Sequence edits in a minibinder against Rickettsiales holo-[acyl-carrier-protein] synthase

The target was holo-[acyl-carrier-protein] synthase from Rickettsiales, an enzyme that attaches a phosphopantetheine arm to acyl carrier protein. The site was mostly helical, with contributions from strand and loop, and comprised a hydrophobic patch bordered by charged and polar side chains. All structures and changes in binding described here were computed, and none was measured.

Target sequence: MIYGIGTDIIHIPRIEQLINKYSTKFINRILGKNEITIYQSLSIKQQTNFVAKRFAGKESVAKAIGTGITSSLLLPDIEILNNNLGKPIVYIPNAAKILLNNKKLTEYKIDISLSDDHPLAIAFTVISAST

Starting binder, 64 residues: MDVATAARNLLEKVEQAPTNEEAEFSLSQIRDVIRIFASDPPELQRAARRILREGREYVERRRQ

The two are predicted to dock like this:
Amino acid sequence: MIYGIGTDIIHIPRIEQLINKYSTKFINRILGKNEITIYQSLSIKQQTNFVAKRFAGKESVAKAIGTGITSSLLLPDIEILNNNLGKPIVYIPNAAKILLNNKKLTEYKIDISLSDDHPLAIAFTVISAST
Amino acid sequence: MDVATAARNLLEKVEQAPTNEEAEFSLSQIRDVIRIFASDPPELQRAARRILREGREYVERRRQ
């Protein structure tokens, strides 16, 4: 059973401009701790794409949960980290897990796909569960 | 800097944009900062959303 889906499309230059203007303040409001470590290891070119894809990804996750990004579900609280095969894995905060459990989703999966083709980045999230 | 200040600065770019496409670009950035600064106090968030509404109305009139 599909509980929810979320999509998001972002114009990479839009995010690039905001990064250039707000720098550290901007990054810390989008990326979680583990993502910041990865971000800091990337070239400047790779950093912009990384942030844009994570922003689109987290928007899509929040839409699939049903709340969107709010004061109760912040961008840094959602982390998207690649496994050894390069597959993105979604980690959500306890508050979001509690929300899904209250909807009787005790066994659920969150799957995400990220893609980019300048100037666009796209994310698609599916939350599925056993009935 | 807070979300209301960021939104106001971006609204100025919306109003100064030479084309509808550039105005839409800056308008979308107002939406971006509202989400990015979601932890800012509610009164600042409400101010930013009013600014977003002003920007939407400006772009709509410009298209007429």

The starting binder engaged the site mainly through its second helix. Binder Ile36 lay against target Phe26, Arg29, Ile30, Phe55 and Leu75, while binder Asp32, Arg35 and Asp40 formed salt bridges with target Arg14, Glu59 and Arg29, respectively. Each mutant was made from, and compared with, the best design available at the time, termed the reference. All edits were in the binder.

Mutant 1. The predicted effect of Ile36Leu on binding was strongly unfavorable. Leucine, in the second helix, still touched target Phe26, Ile30 and Phe55 but no longer reached Arg29 or Leu75. Binder Ser39 and Asp40 lost their polar bonds to target Arg29, and binder Val33 left target Leu18, despite new contacts by binder Arg35 and Ala38. Since the two isomers differ in where they branch, this patch appeared sensitive to shape as well as hydrophobicity.

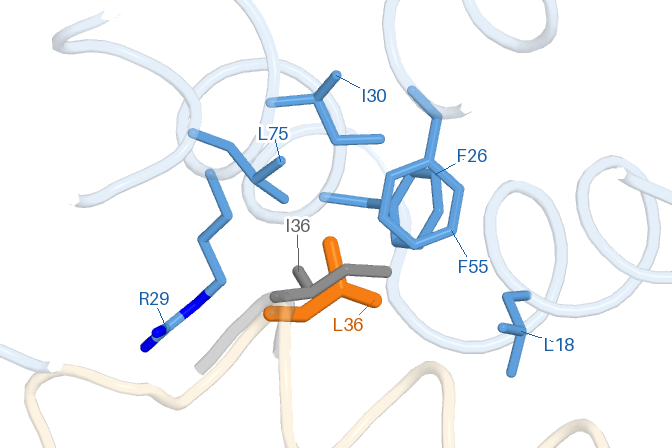
Ile36Leu beside target Phe26, Arg29, Ile30, Phe55 and Leu75, with the old side chain gray, the new one orange and target residues blue. Only one of the repeated predictions is pictured each time, with dashes for its possible hydrogen bonds; the text counts only contacts that most of the models share.

Mutant 2. Ser28Asn + Ile36Tyr was predicted to reduce affinity greatly. In the reference, binder Ser28 rested on target Arg14 and Ile36 occupied the hydrophobic patch; the mutant could not be placed reliably on the target. A bulky ring with a polar hydroxyl may have fitted the patch poorly, although the two second-helix edits were not separated.

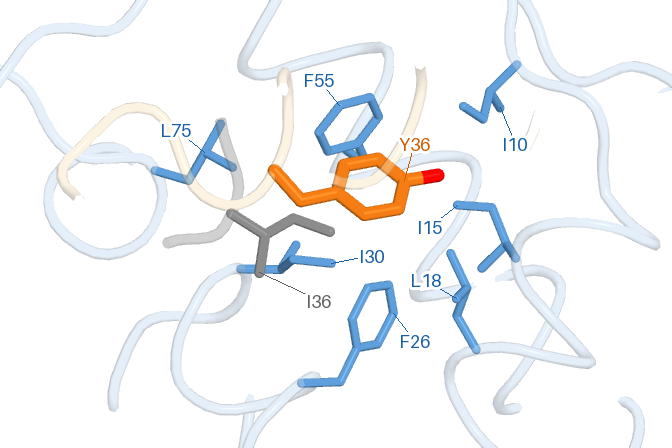
Ile36Tyr with target Leu18, Phe26, Ile30, Phe55 and Leu75.

Mutant 3. Arg35Tyr was expected to leave the binder far less able to bind the target. The arginine had extended from the second helix to touch target Ile69 and pair with Glu59. Tyrosine cannot form that salt bridge, a plausible cause of the decline, but the modelled complex was too uncertain to assign new contacts.

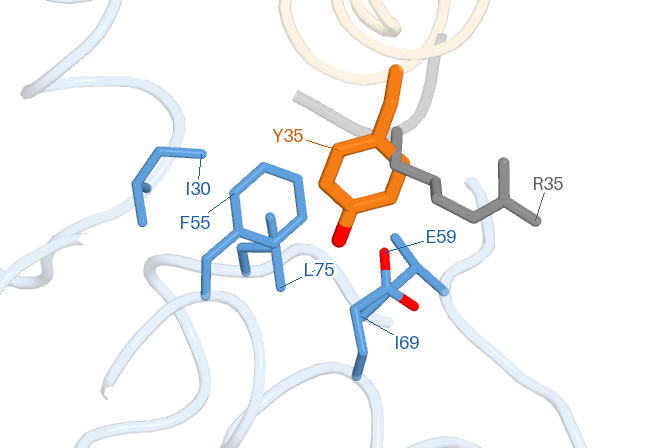
Arg35Tyr with target Phe55, Glu59 and Ile69.

Mutant 4. The Phe25Ile + Asp32Glu + Ala38Val variant probably bound much worse, according to the prediction. Binder Phe25 had covered target Pro13, Arg14 and Gln17, and Asp32 had paired with Arg14 while touching Leu18 and Phe55. Ala38, in the loop after the second helix, had only grazed the target loop around Thr70. No dependable binding geometry emerged, so the lost ring, longer acid and bulkier loop residue all remained possible causes.

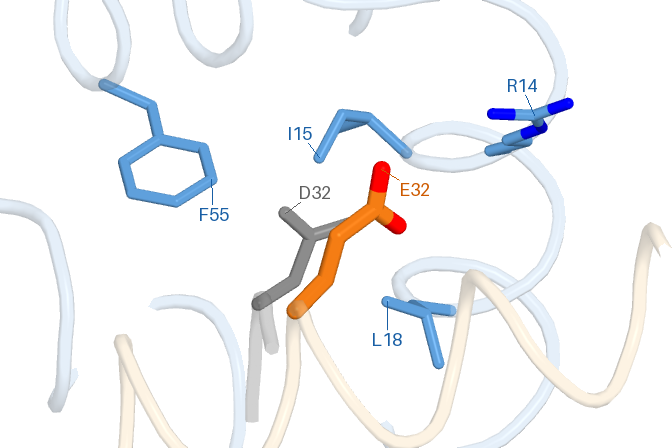
Asp32Glu with target Arg14, Ile15, Leu18 and Phe55.

Mutant 5. After Ile36Met, the modelled binder held the target more loosely than the reference did. Methionine kept target Phe26, Ile30, Phe55 and Leu75 and added Leu18, but lost Arg29; binder Arg35 also gained target Phe55. The penalty was smaller than with leucine, perhaps because the flexible chain still reached Leu75. Neither replacement reproduced the fit of the compact, beta-branched isoleucine.

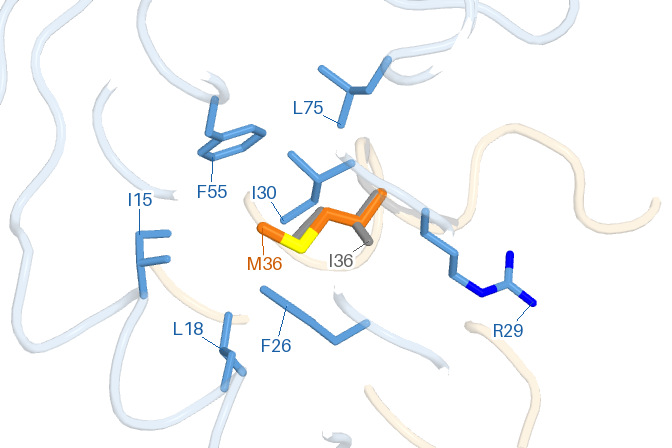
Ile36Met with target Leu18, Phe26, Arg29, Ile30, Phe55 and Leu75.

Mutant 6. For Phe25Leu + Gln29Met + Phe37Arg, the computed effect on binding was strongly unfavorable. Binder Gln29 had hydrogen-bonded to target Gln17 and the Arg14 backbone, which methionine is poorly equipped to do. The other edits, also in the second helix, removed the ring over target Pro13 and put a positive charge where binder Phe37 had met target Arg29. The mutant's placement was uncertain, and no edit could be singled out.

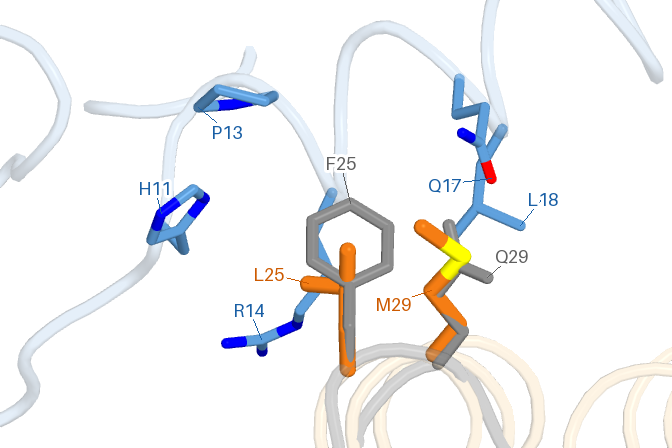
Gln29Met and Phe25Leu, with the mutant laid onto the earlier design's pose, beside target Pro13, Arg14, Gln17 and Leu18.

Mutant 7. Gln29Ile + Asp32Tyr + Ala38Leu was classed by prediction as strongly affinity-reducing. Binder Ile29 touched target Arg14, Gln17 and Leu18 without the glutamine's hydrogen bonds. Binder Tyr32 gave up the Arg14 salt bridge, spread onto target Ile10 and Ile15, and hydrogen-bonded to the His11 backbone. Binder Leu38 settled against target Ile69 and Thr70, and binder Ser28 gained a hydrogen bond to Arg14. The new contacts apparently did not compensate for the original polar ones.

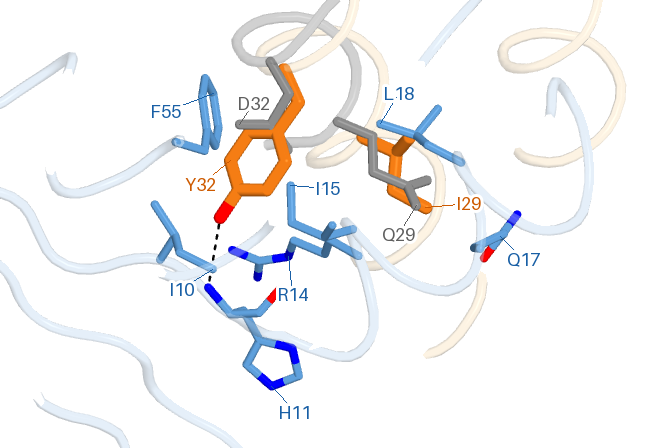
Asp32Tyr and Gln29Ile with target Ile10, His11, Arg14, Ile15, Gln17 and Leu18.

Mutant 8. Phe25Glu was predicted to make the binder less able to bind. Glutamate hydrogen-bonded to target His11 and still touched Arg14, but gave up Pro13 and Gln17. The close approach of binder Lys13 to target Lys21 also disappeared, yet relief of this like-charge pairing did not offset the decline. A broad nonpolar ring seemed to suit the surface around Pro13 better than an acid did.

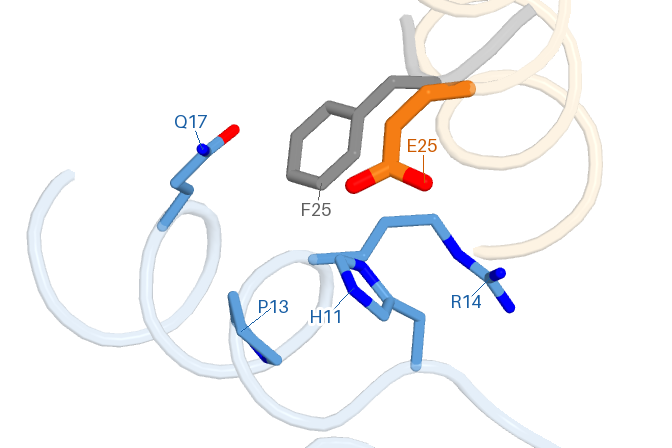
Phe25Glu with target His11, Pro13, Arg14 and Gln17.

Mutant 9. Arg35Tyr + Phe37Met probably bound far worse, and the modelled binder adopted a different pose. Binder Tyr35 lay against target Arg14, Gln17 and Leu18, hydrogen-bonding to the first two, instead of pairing with Glu59. Binder Met37 scarcely reached target Glu59, whereas Phe37 had rested on Arg29. Together with mutant 3, this suggested that Arg35 helped fix the binder's orientation. The starting design remained the reference.

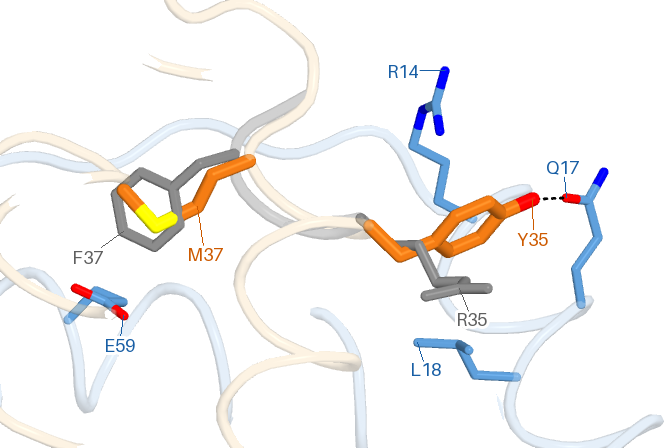
Arg35Tyr and Phe37Met, with the old binder laid onto the new pose, beside target Arg14, Gln17, Leu18 and Glu59.

Mutant 10. With Ala6Ile, the binder was predicted to hold the target more tightly than the reference did. Alanine, in the first helix, had hardly reached target Tyr22, whereas isoleucine packed against it. Binder Asp32 lost its contact with target Leu18, but the added nonpolar contact with the tyrosine presumably outweighed this. The mutant became the reference.

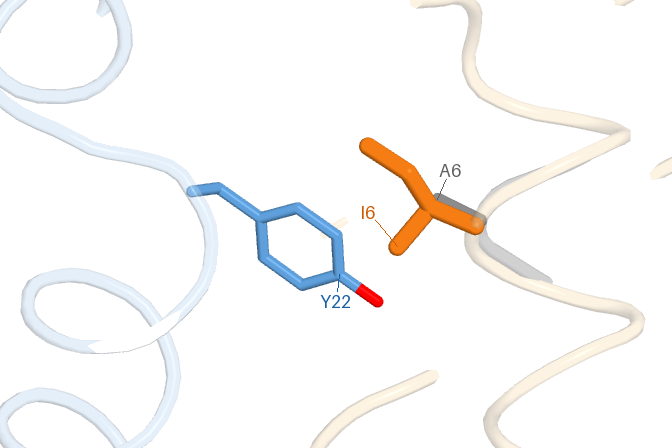
Ala6Ile with target Tyr22.

Mutant 11. The predicted effect of Ile6Val + Ser28Gly was favorable. Valine preserved the packing on target Tyr22, while glycine largely withdrew from target Arg14. Binder Arg35 exchanged target Ile69 for Phe55 and gained a salt bridge to Asp8, although binder Arg31 came near the like-charged target Arg14. Removing the serine side chain may have let the second helix settle differently, but neither edit was tested alone. Both were carried into the new reference.

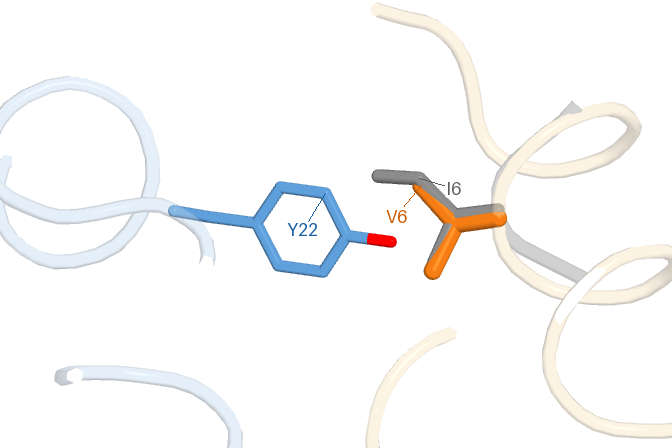
Ile6Val with target Tyr22.

Mutant 12. Asn9Glu + Lys13Asp + Ser39Gly was computed to enhance affinity. In the first helix, Glu9 hydrogen-bonded to target Tyr22, which asparagine had only brushed, and Asp13 replaced a like-charge pairing with a salt bridge to target Lys21. In the loop, Gly39 gave up the serine's hydrogen bond to target Arg29 and most of its contact with Leu74. The binder Met1 backbone gained a hydrogen bond to Arg29, and binder Leu10 met target Leu18. Better polar matching along the first helix was a likely explanation, though individual contributions were unresolved. This mutant became the reference.

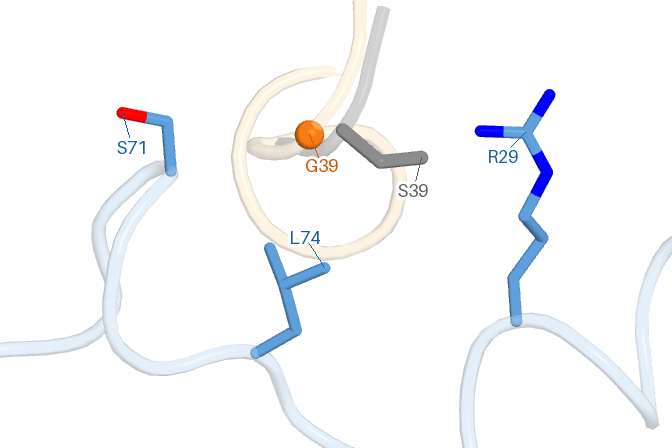
Ser39Gly with target Arg29, Ser71 and Leu74.

Mutant 13. Val6Thr + Glu9Gln + Phe25Tyr was expected to leave the binder much less able to bind. Binder Thr6 still packed on target Tyr22, and Gln9 still hydrogen-bonded to it. Binder Tyr25 kept target His11, Pro13 and Arg14 but lost Gln17, and binder Ala38 gained target Thr70. These modest differences did not explain so large a decline.

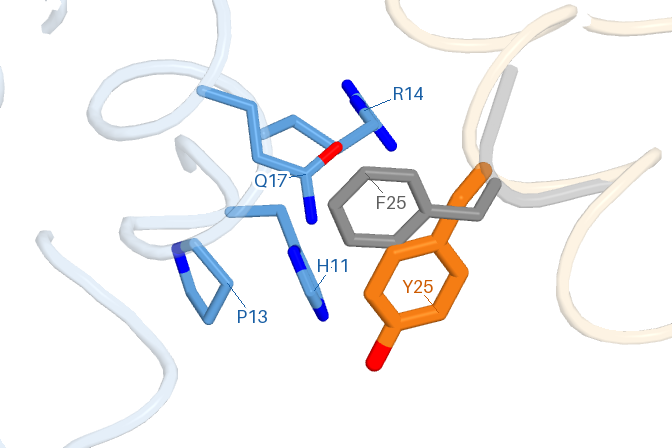
Phe25Tyr with target His11, Pro13, Arg14 and Gln17.

Mutant 14. The Phe37Trp variant probably bound about as well as the reference, judging from the prediction. The larger ring stayed on target Arg29 and added Phe26. This second-helix position seemed to accommodate extra aromatic bulk without benefiting from it, and Phe37 was retained.

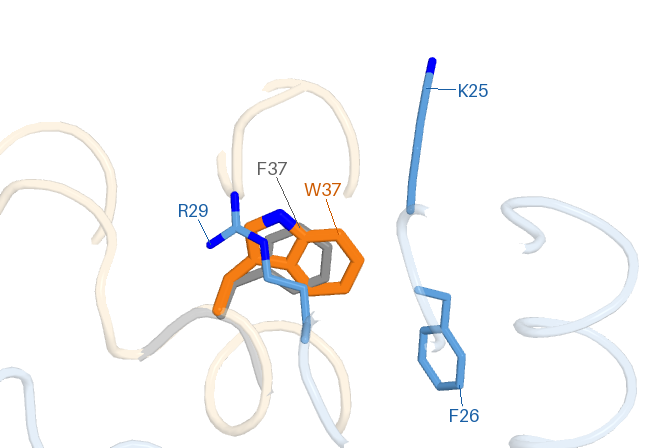
Phe37Trp with target Lys25, Phe26 and Arg29.

Mutant 15. After Val33Ile, the modelled binder held the target about as tightly as the reference did. Both beta-branched side chains packed from the second helix onto target Leu18, and the extra carbon found no new partner. Val33 was retained.

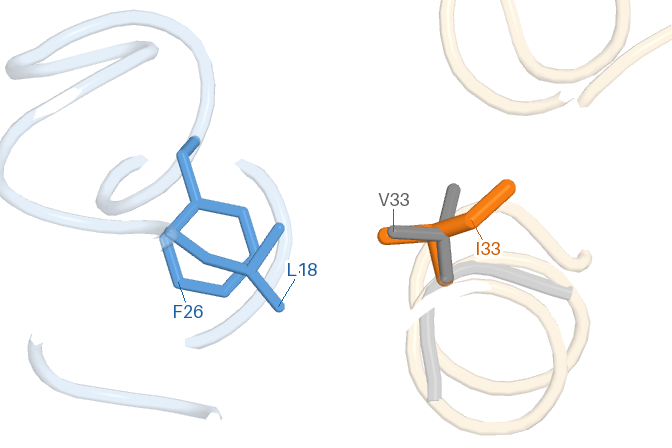
Val33Ile with target Leu18 and Phe26.

Mutant 16. The predicted effect of Glu9Ile was unfavorable. Isoleucine could not form the hydrogen bond to target Tyr22 and made little contact with it. This single edit supported a contribution from binder Glu9, probably through its polar tip, and the reference was unchanged.

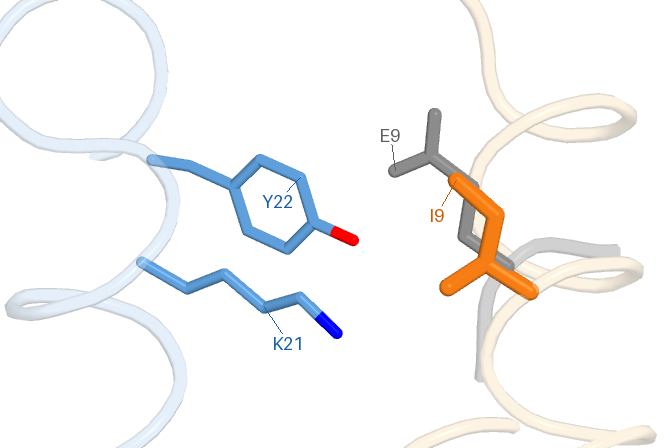
Glu9Ile with target Lys21 and Tyr22.

Mutant 12 was the best design overall. It differed from the start by Ala6Val + Asn9Glu + Lys13Asp + Ser28Gly + Ser39Gly and was predicted to bind far better, with a confidently modelled interface.

Final binder: MDVATVARELLEDVEQAPTNEEAEFSLGQIRDVIRIFAGDPPELQRAARRILREGREYVERRRQ

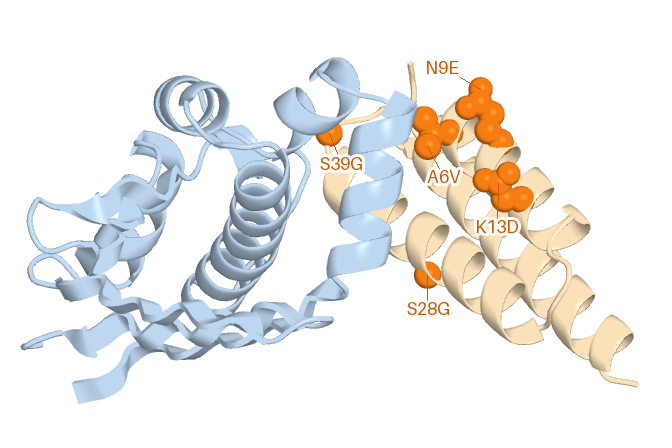
The whole final complex, with the target pale blue, the binder pale orange and the side chains that differ from the start as orange spheres.

For this target, the predictions favored keeping the main contacts of the binder's second helix. These were beta-branched Ile36 on the patch around target Phe26, Ile30, Phe55 and Leu75, positively charged Arg35 facing target Asp8 and Glu59, and the Phe25 ring over target Pro13. Binder Gln29 and Asp32 supplied polar partners for target Gln17 and Arg14, although they were only changed in combinations. Binder position 33 accepted valine or isoleucine, and position 37 phenylalanine or tryptophan.

Along the first helix, the predictions favored a branched hydrophobic residue at position 6 and glutamate at position 9, both facing target Tyr22. Aspartate at position 13, opposite target Lys21, and glycines at positions 28 and 39 belonged to favorable combinations but were not tested separately. The changes to avoid, on the same predictions, were reshaping Ile36, replacing Arg35 with tyrosine, placing an acid at position 25, and trading polar bonds for hydrophobic bulk.